Tuning a nanobody against a Streptomyces niveus cupin protein

The starting design was a 120-residue nanobody (VHH) that rested mainly on its CDR3 loop against a cupin domain-containing protein from Streptomyces niveus. All structures and binding effects described here were predicted by computer, not measured.

Target sequence: MTDTLITGTGRFRITSLRSLHDEFEGLRKGTEGIGHHPGIAVYPVLWSSPRDGSPATPKEAFVHFAAGSRYPVLDRHDHSGEILIVVDGELDDGVRIHRPGTLIYSPRGSSHRPGSRQGCLVYIFFPDL

Starting nanobody: QVQLQESGGGLVQAGGSLRLSCAASGSDFEILVVGWYRQAPGKQRELVAHSYSDGGTNYADSVKGRFTISRDNAKNTVYLQMNSLKPEDTAVYYCNAEAVSRDNRLYRYWGQGTQVTVSS

Predicted complex (target, then binder):
Amino acid sequence: MTDTLITGTGRFRITSLRSLHDEFEGLRKGTEGIGHHPGIAVYPVLWSSPRDGSPATPKEAFVHFAAGSRYPVLDRHDHSGEILIVVDGELDDGVRIHRPGTLIYSPRGSSHRPGSRQGCLVYIFFPDL
Amino acid sequence: QVQLQESGGGLVQAGGSLRLSCAASGSDFEILVVGWYRQAPGKQRELVAHSYSDGGTNYADSVKGRFTISRDNAKNTVYLQMNSLKPEDTAVYYCNAEAVSRDNRLYRYWGQGTQVTVSS
């Protein structure tokens, strides 16, 4: 559940990763329209706003990896670097296994093929989108 | 690219019914979420209903029990059956799709909108 915070200049939205994770646990099944790879579901939080009229893509999202899932192709960061935080479970990026609380910055031009043996939830952010 | 074409808008009396259609076309995409948003003058665009590829649906509280979303996957078309229409349902209704393209990225697409006007 997301709380609304009242401030002097506007409204801020404050939530914890634990609270947000619990909300996504309740919603992650059945959101097939967000999941575009077997066992991998994307839950957009913020969509990009391209000025050139191109279609929007997630700028911020949670991504759930079911146990045994892996991105089926190389995930390229051609348009922006990626900030990824492991929220729950463990992320296997093909080189290392990352535990909750790990922040990974992948620079523009990098690529990886992420997956998870036991399942995981990650937060991703594309600052240059 | 996905192209979305709405139809079925118009003027209707309060208490009446209207059915909106949205046909999706284009190449090299897989539609995962399709649905409807609406925008009344002076207000922000708001979700009306989503239809997910697994058959699940989601509705805004203001339309539950009155509106029904359905889809025909063979025609790549989504429908919004709107019953018991109220003047506050007056808005431009936009078809929306979230689709994966050939580059394996999720994109969000919008139609151009269709006007629904409910007279009292």

Residues are numbered sequentially along each chain, not by an antibody scheme. In CDR3, Leu106 and Arg108 lay against target Trp47 and made backbone hydrogen bonds to target Thr57 and Ala56, respectively. Glu98 also met that tryptophan, while Tyr107 and Tyr109 covered target Pro55. Val100 and Asn104 reached target His36. Outside CDR3, Leu32 of CDR1 touched target Ile34 and His36, and Asp54 of CDR2 touched target Gly30.

Each variant was built on the running best and compared with it. Mutations always refer to the nanobody.

1. Gly56Ser, in CDR2, gave a predicted gain and became the running best. Neither residue held a steady contact with the target, so the interface does not explain the result. Serine is less flexible than glycine and may have steadied the loop.

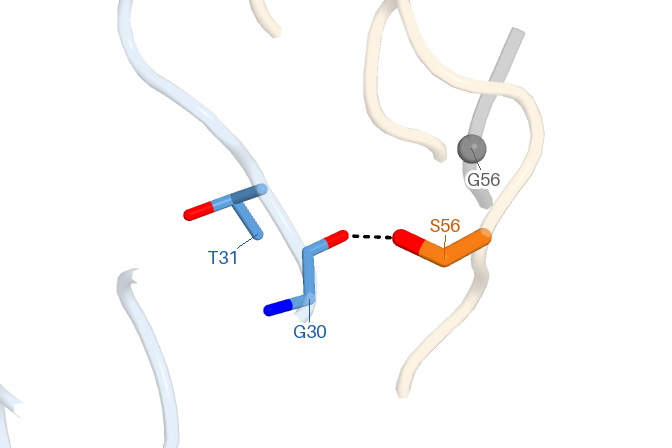
Gly56Ser near target Gly30 and Thr31, with the old side chain gray, the new one orange and target residues blue, as in all close-ups. Here and below, any dashes link polar atoms that lie close in one sampled model; the text counts only contacts that most of the models share.

2. Glu98Gln + Val100Ala + Asn104Gly + Arg108Gln, all in CDR3, was computed to be unfavorable. Gln98 added contact with target Ile34, Gln108 hydrogen-bonded to target Trp47, and Ala100 still met target His36. However, Gly104 lost the asparagine's backbone hydrogen bond to that histidine and its contact with target His37, and the pose shifted. New contacts did not guarantee a better design.

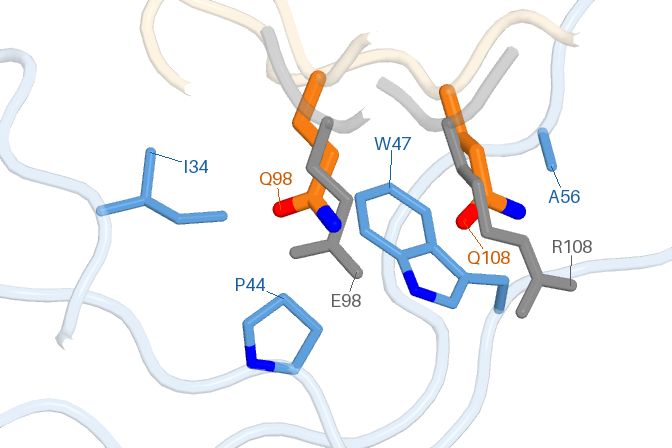
Arg108Gln and Glu98Gln with target Ile34, Pro44, Trp47 and Ala56.

3. Leu32Gln + Ser56Arg + Arg108Tyr + Tyr109Asp produced a large predicted loss. The variant could not be placed reliably on the target. Leu32 had rested on target Gly35, Arg108 on target Trp47 and Tyr109 on target Pro55. Trading an aromatic ring against proline for a small carboxylate may have been costly, though no mutation can be singled out.

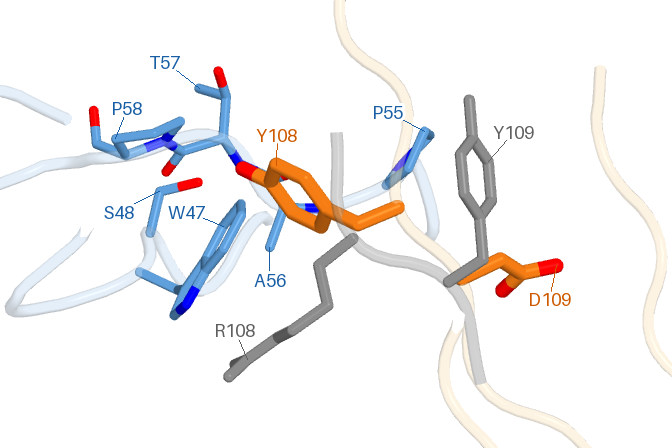
Arg108Tyr and Tyr109Asp, overlaid on the earlier pose, with target Trp47, Pro55, Ala56 and Thr57.

4. Asp54Phe + Glu98Ile + Asn104Gln + Arg108Ile was predicted to be severely damaging, leaving the binding geometry uncertain. Both charged residues beside target Trp47 became branched isoleucines, and a bulky ring replaced an aspartate that had only grazed target Lys29 to Thr31. Position 104, by target His36, grew longer too. Poor fit may have outweighed the added hydrophobic surface.

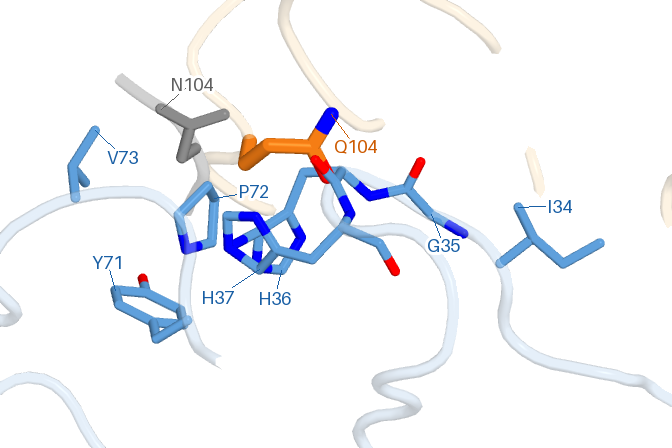
Asn104Gln, overlaid on the earlier pose, with target His36, His37 and Val73.

5. For Ser56Asp + Asn104Asp + Tyr107Asn + Arg108Gln, the predicted loss was large, and no dependable binding mode emerged. Asn107 gave up the ring that had covered target Pro55 and Thr57, while the other mutations made the nanobody more negative. Either effect could have contributed.

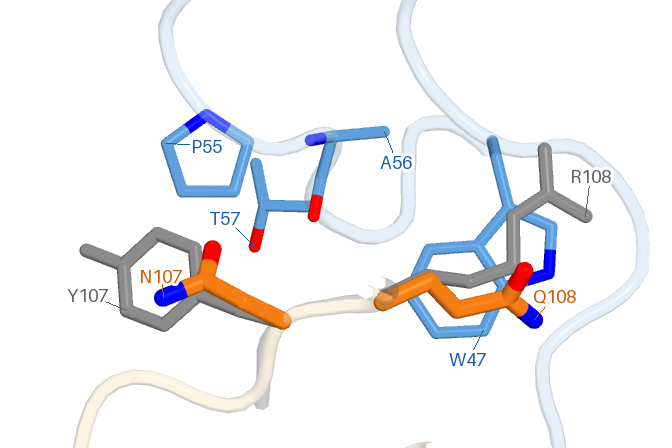
Arg108Gln and Tyr107Asn, overlaid on the earlier pose, with target Trp47, Pro55, Ala56 and Thr57.

6. Ser56Asp + Glu98Gln + Asn104Arg + Arg105Lys was computed to be unfavorable. Asp56 stayed clear of the target and Gln98 remained on target Trp47. Arg104 lay along target His36, His37 and Val73 but lacked the former backbone hydrogen bond. The shorter Lys105 lost the arginine's bond to the backbone of target Arg76. These lost polar contacts offer one possible explanation.

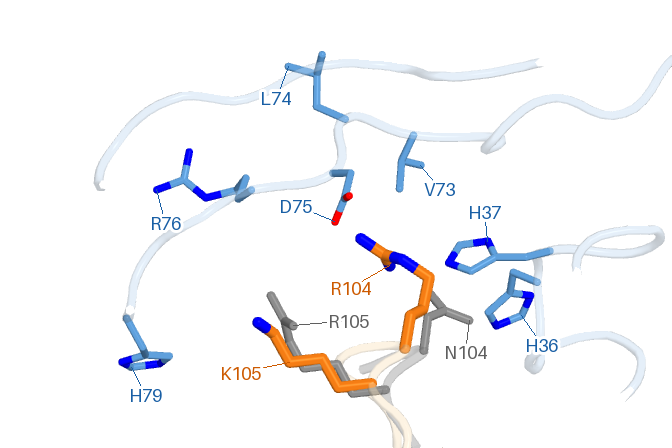
Asn104Arg and Arg105Lys with target His36, His37, Val73 and Arg76.

7. Glu30Tyr + Glu98Tyr + Val100Asn + Tyr107Met brought a large predicted loss, with no trustworthy placement. Glu30, in CDR1, had only skimmed target Gly35. The other mutations put a large ring beside target Trp47, a polar amide by target His36 and a flexible chain over target Pro55. Crowding and lost ring packing are both plausible causes.

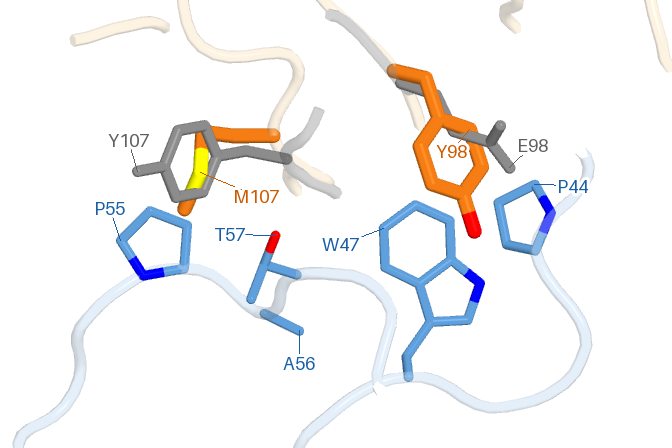
Glu98Tyr and Tyr107Met, overlaid on the earlier pose, with target Pro44, Trp47, Pro55 and Thr57.

8. Leu106Asp alone was predicted to be severely damaging, and the model no longer settled on a pose. The leucine had nestled among target Pro44, Trp47 and Pro58. This nonpolar pocket probably could not repay the cost of stripping water from a carboxylate.

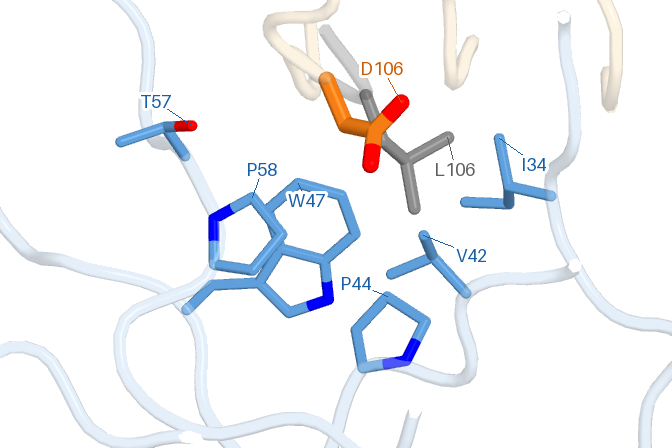
Leu106Asp with target Ile34, Val42, Pro44, Trp47, Thr57 and Pro58.

9. Ser101Asp, in CDR3, gave a predicted loss. Neither residue steadily touched the target, yet the pose moved. Val33 gained contact with target Ile34 and Tyr52 with target Glu32, but Arg105 lost its bond to target Arg76. Asp54 also came close to target Glu32, where the like charges probably repelled each other.

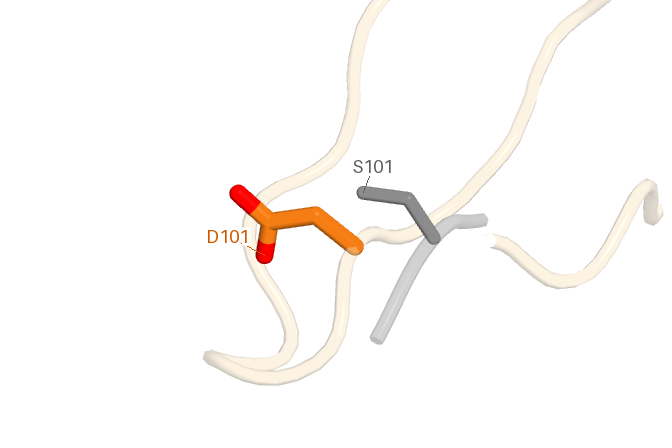
Ser101Asp, with no target residue close enough to be drawn.

10. Glu98Gln + Asp103Tyr was computed to be unfavorable. Gln98 and Leu106 both gained contact with target Ile34, while position 103 stayed away from the target. The contacts do not account for the loss.

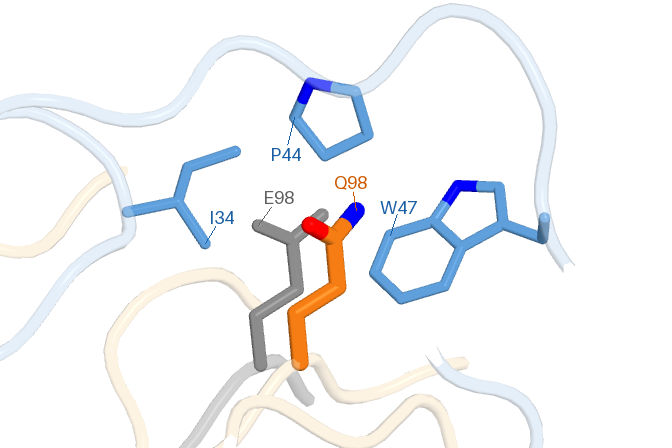
Glu98Gln with target Ile34, Pro44 and Trp47.

11. Asp54Ser + Glu98Gln was predicted to be advantageous and became the running best. Ser54 hydrogen-bonded to target Glu32, which an aspartate would tend to repel, and neutral Gln98 lay against target Ile34 and Trp47. As the pose shifted, Tyr52 bonded to the backbone of target Glu32, Val33 met target Ile34 and Leu32 met target His36. Asn104 lost its packing on target His37, and Arg105 its bond to target Arg76. Glu98Gln had also appeared in losing variants, so the serine or the pairing may have made the difference.

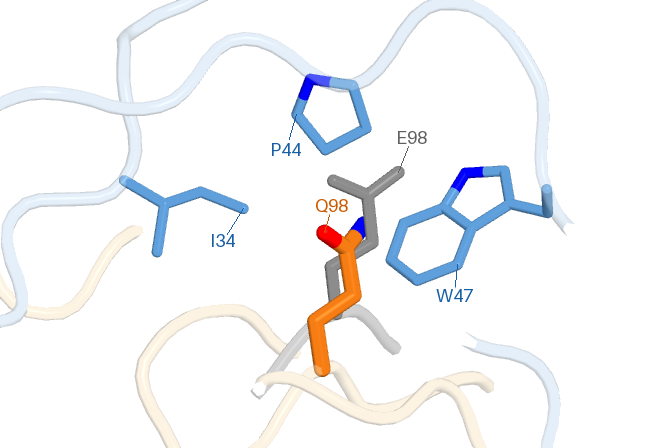
Glu98Gln with the surrounding target residues Ile34, Pro44 and Trp47.

12. With Arg108Asp came a large predicted loss. The backbone hydrogen bond to target Ala56 and contact with target Trp47 survived, although Arg105 lost a bond to target His79. A short, negative side chain probably suited the electron-rich tryptophan ring much less than arginine did.

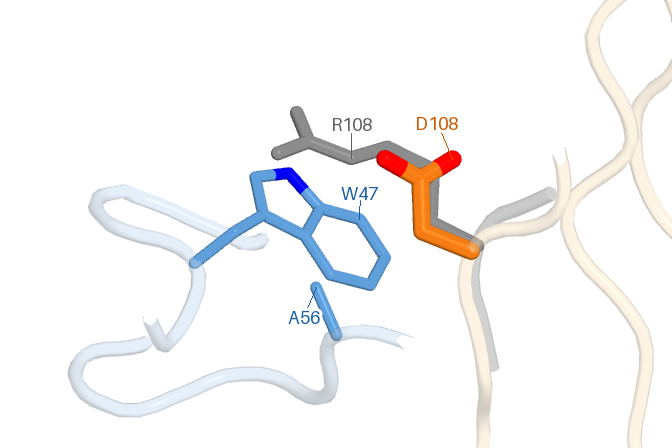
Arg108Asp with target Trp47 and Ala56.

13. Ser101Asp + Asp103Tyr was predicted to be damaging. Neither position held a steady target contact, but Asn104 lost its hydrogen bond to target His36 and Arg105 let go of target His79. The mutations may have acted indirectly, through the shape of CDR3.

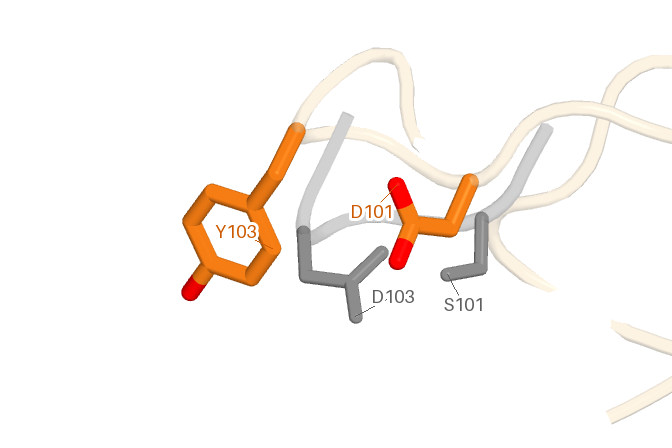
Ser101Asp and Asp103Tyr, with no target residue near enough to show.

14. Val100Ala + Asn104Gly + Tyr107Phe + Arg108Gln was predicted to be tolerated, with essentially no change, so the running best stayed. Phe107 still covered target Pro55 and Thr57, suggesting that the hydroxyl was dispensable. Gln108 kept its backbone bond and added a hydrogen bond to target Trp47. Gly104 gave up bonds to target His36 and His37, and Leu106 left target Trp47, while Tyr52 gained contact with target Thr31 and Ile34. These exchanges may have balanced out.

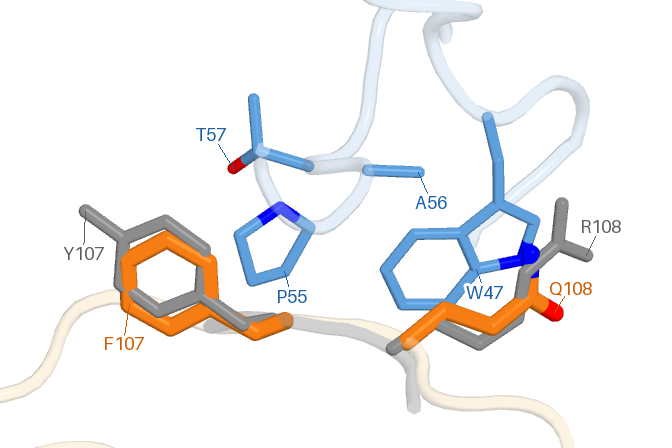
Tyr107Phe and Arg108Gln with target Trp47, Pro55, Ala56 and Thr57.

15. Ser56Tyr was computed to be highly unfavorable, and no reliable complex was obtained. In the running best, Ser56 had come to hydrogen-bond with target Glu32. The much larger tyrosine probably could not keep that bond and may have crowded the target loop.

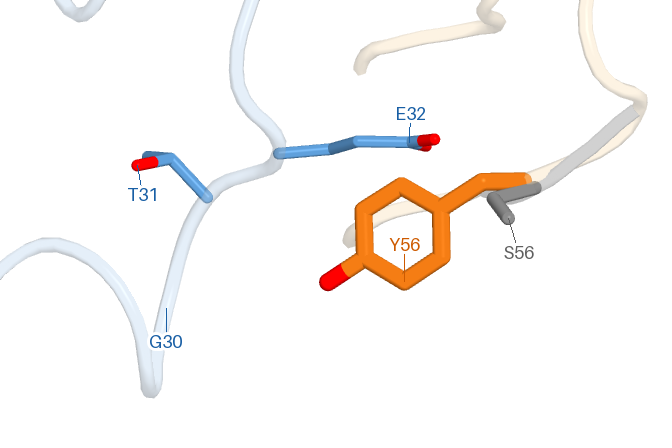
Ser56Tyr, overlaid on the earlier pose, with target Gly30, Thr31 and Glu32.

16. Val34Leu + Asn58Ile + Val100Ala + Asn104Gly yielded a predicted gain and became the running best. In CDR2, Ile58 replaced a hydrogen bond to the backbone of target Gly30 with packing against target Gly30 and Thr31. Leu34, in CDR1, made no steady target contact. Ala100 stayed on target His36, which Gly104 merely brushed. Leu106 exchanged target Trp47 for target Val42, Tyr52 gained target Ile34, and Arg105 lost its bond to target His79. The mutations at 100 and 104 had brought no gain in earlier combinations, which points tentatively to Ile58 or Leu34.

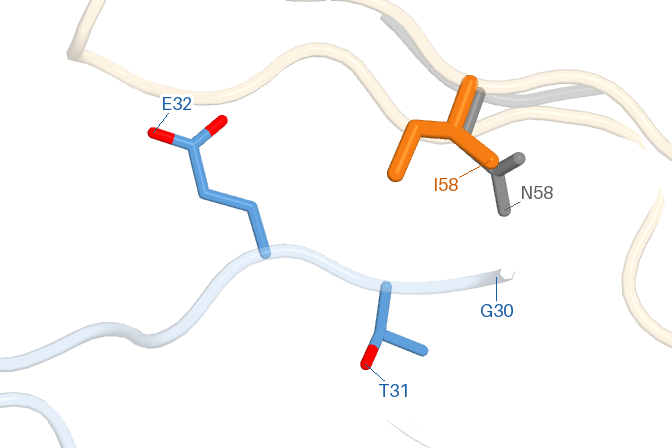
Asn58Ile with target Gly30, Thr31 and Glu32.

This last variant was the best overall, with a confidently modelled interface and a large predicted gain over the start. It carried Val34Leu + Asp54Ser + Gly56Ser + Asn58Ile + Glu98Gln + Val100Ala + Asn104Gly.

Final nanobody: QVQLQESGGGLVQAGGSLRLSCAASGSDFEILVLGWYRQAPGKQRELVAHSYSSGSTIYADSVKGRFTISRDNAKNTVYLQMNSLKPEDTAVYYCNAQAASRDGRLYRYWGQGTQVTVSS

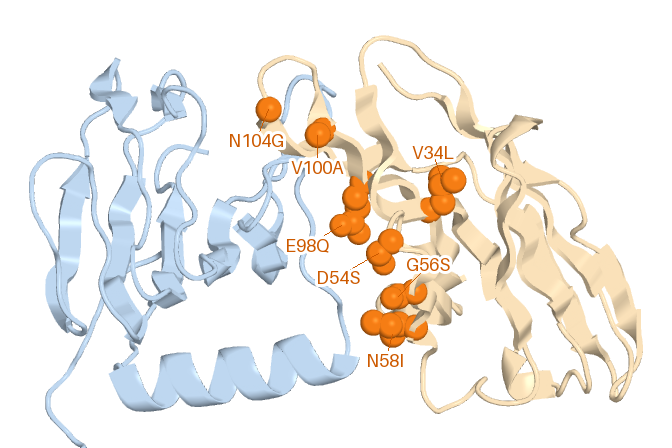
The whole final complex, with the target pale blue, the nanobody pale orange and side chains that differ from the start as orange spheres.

Against this target, the predictions favor a nonpolar anchor at nanobody position 106, where leucine finally sat among target Ile34, Val42 and Pro58. They also favor keeping the CDR3 backbone bonds to target Ala56 and Thr57 and aromatic rings at 107 and 109 over target Pro55, though those rings were changed only in combinations. Beside target Trp47, the preferred residues were glutamine at 98 and arginine, or possibly glutamine, at 108.

In CDR2, the predictions favor small hydrogen-bond donors at 54 and 56 facing target Glu32, supported by Tyr52, with isoleucine at 58 against target Gly30 and Thr31. Leu32 and Val33 supply nonpolar cover for target Ile34, and small residues can suffice at 100 and 104 near target His36. The predictions argue against aspartate at 101, 106 or 108, a bulky ring at 56 and, more tentatively, tyrosine at 103 or negative charge near target Glu32.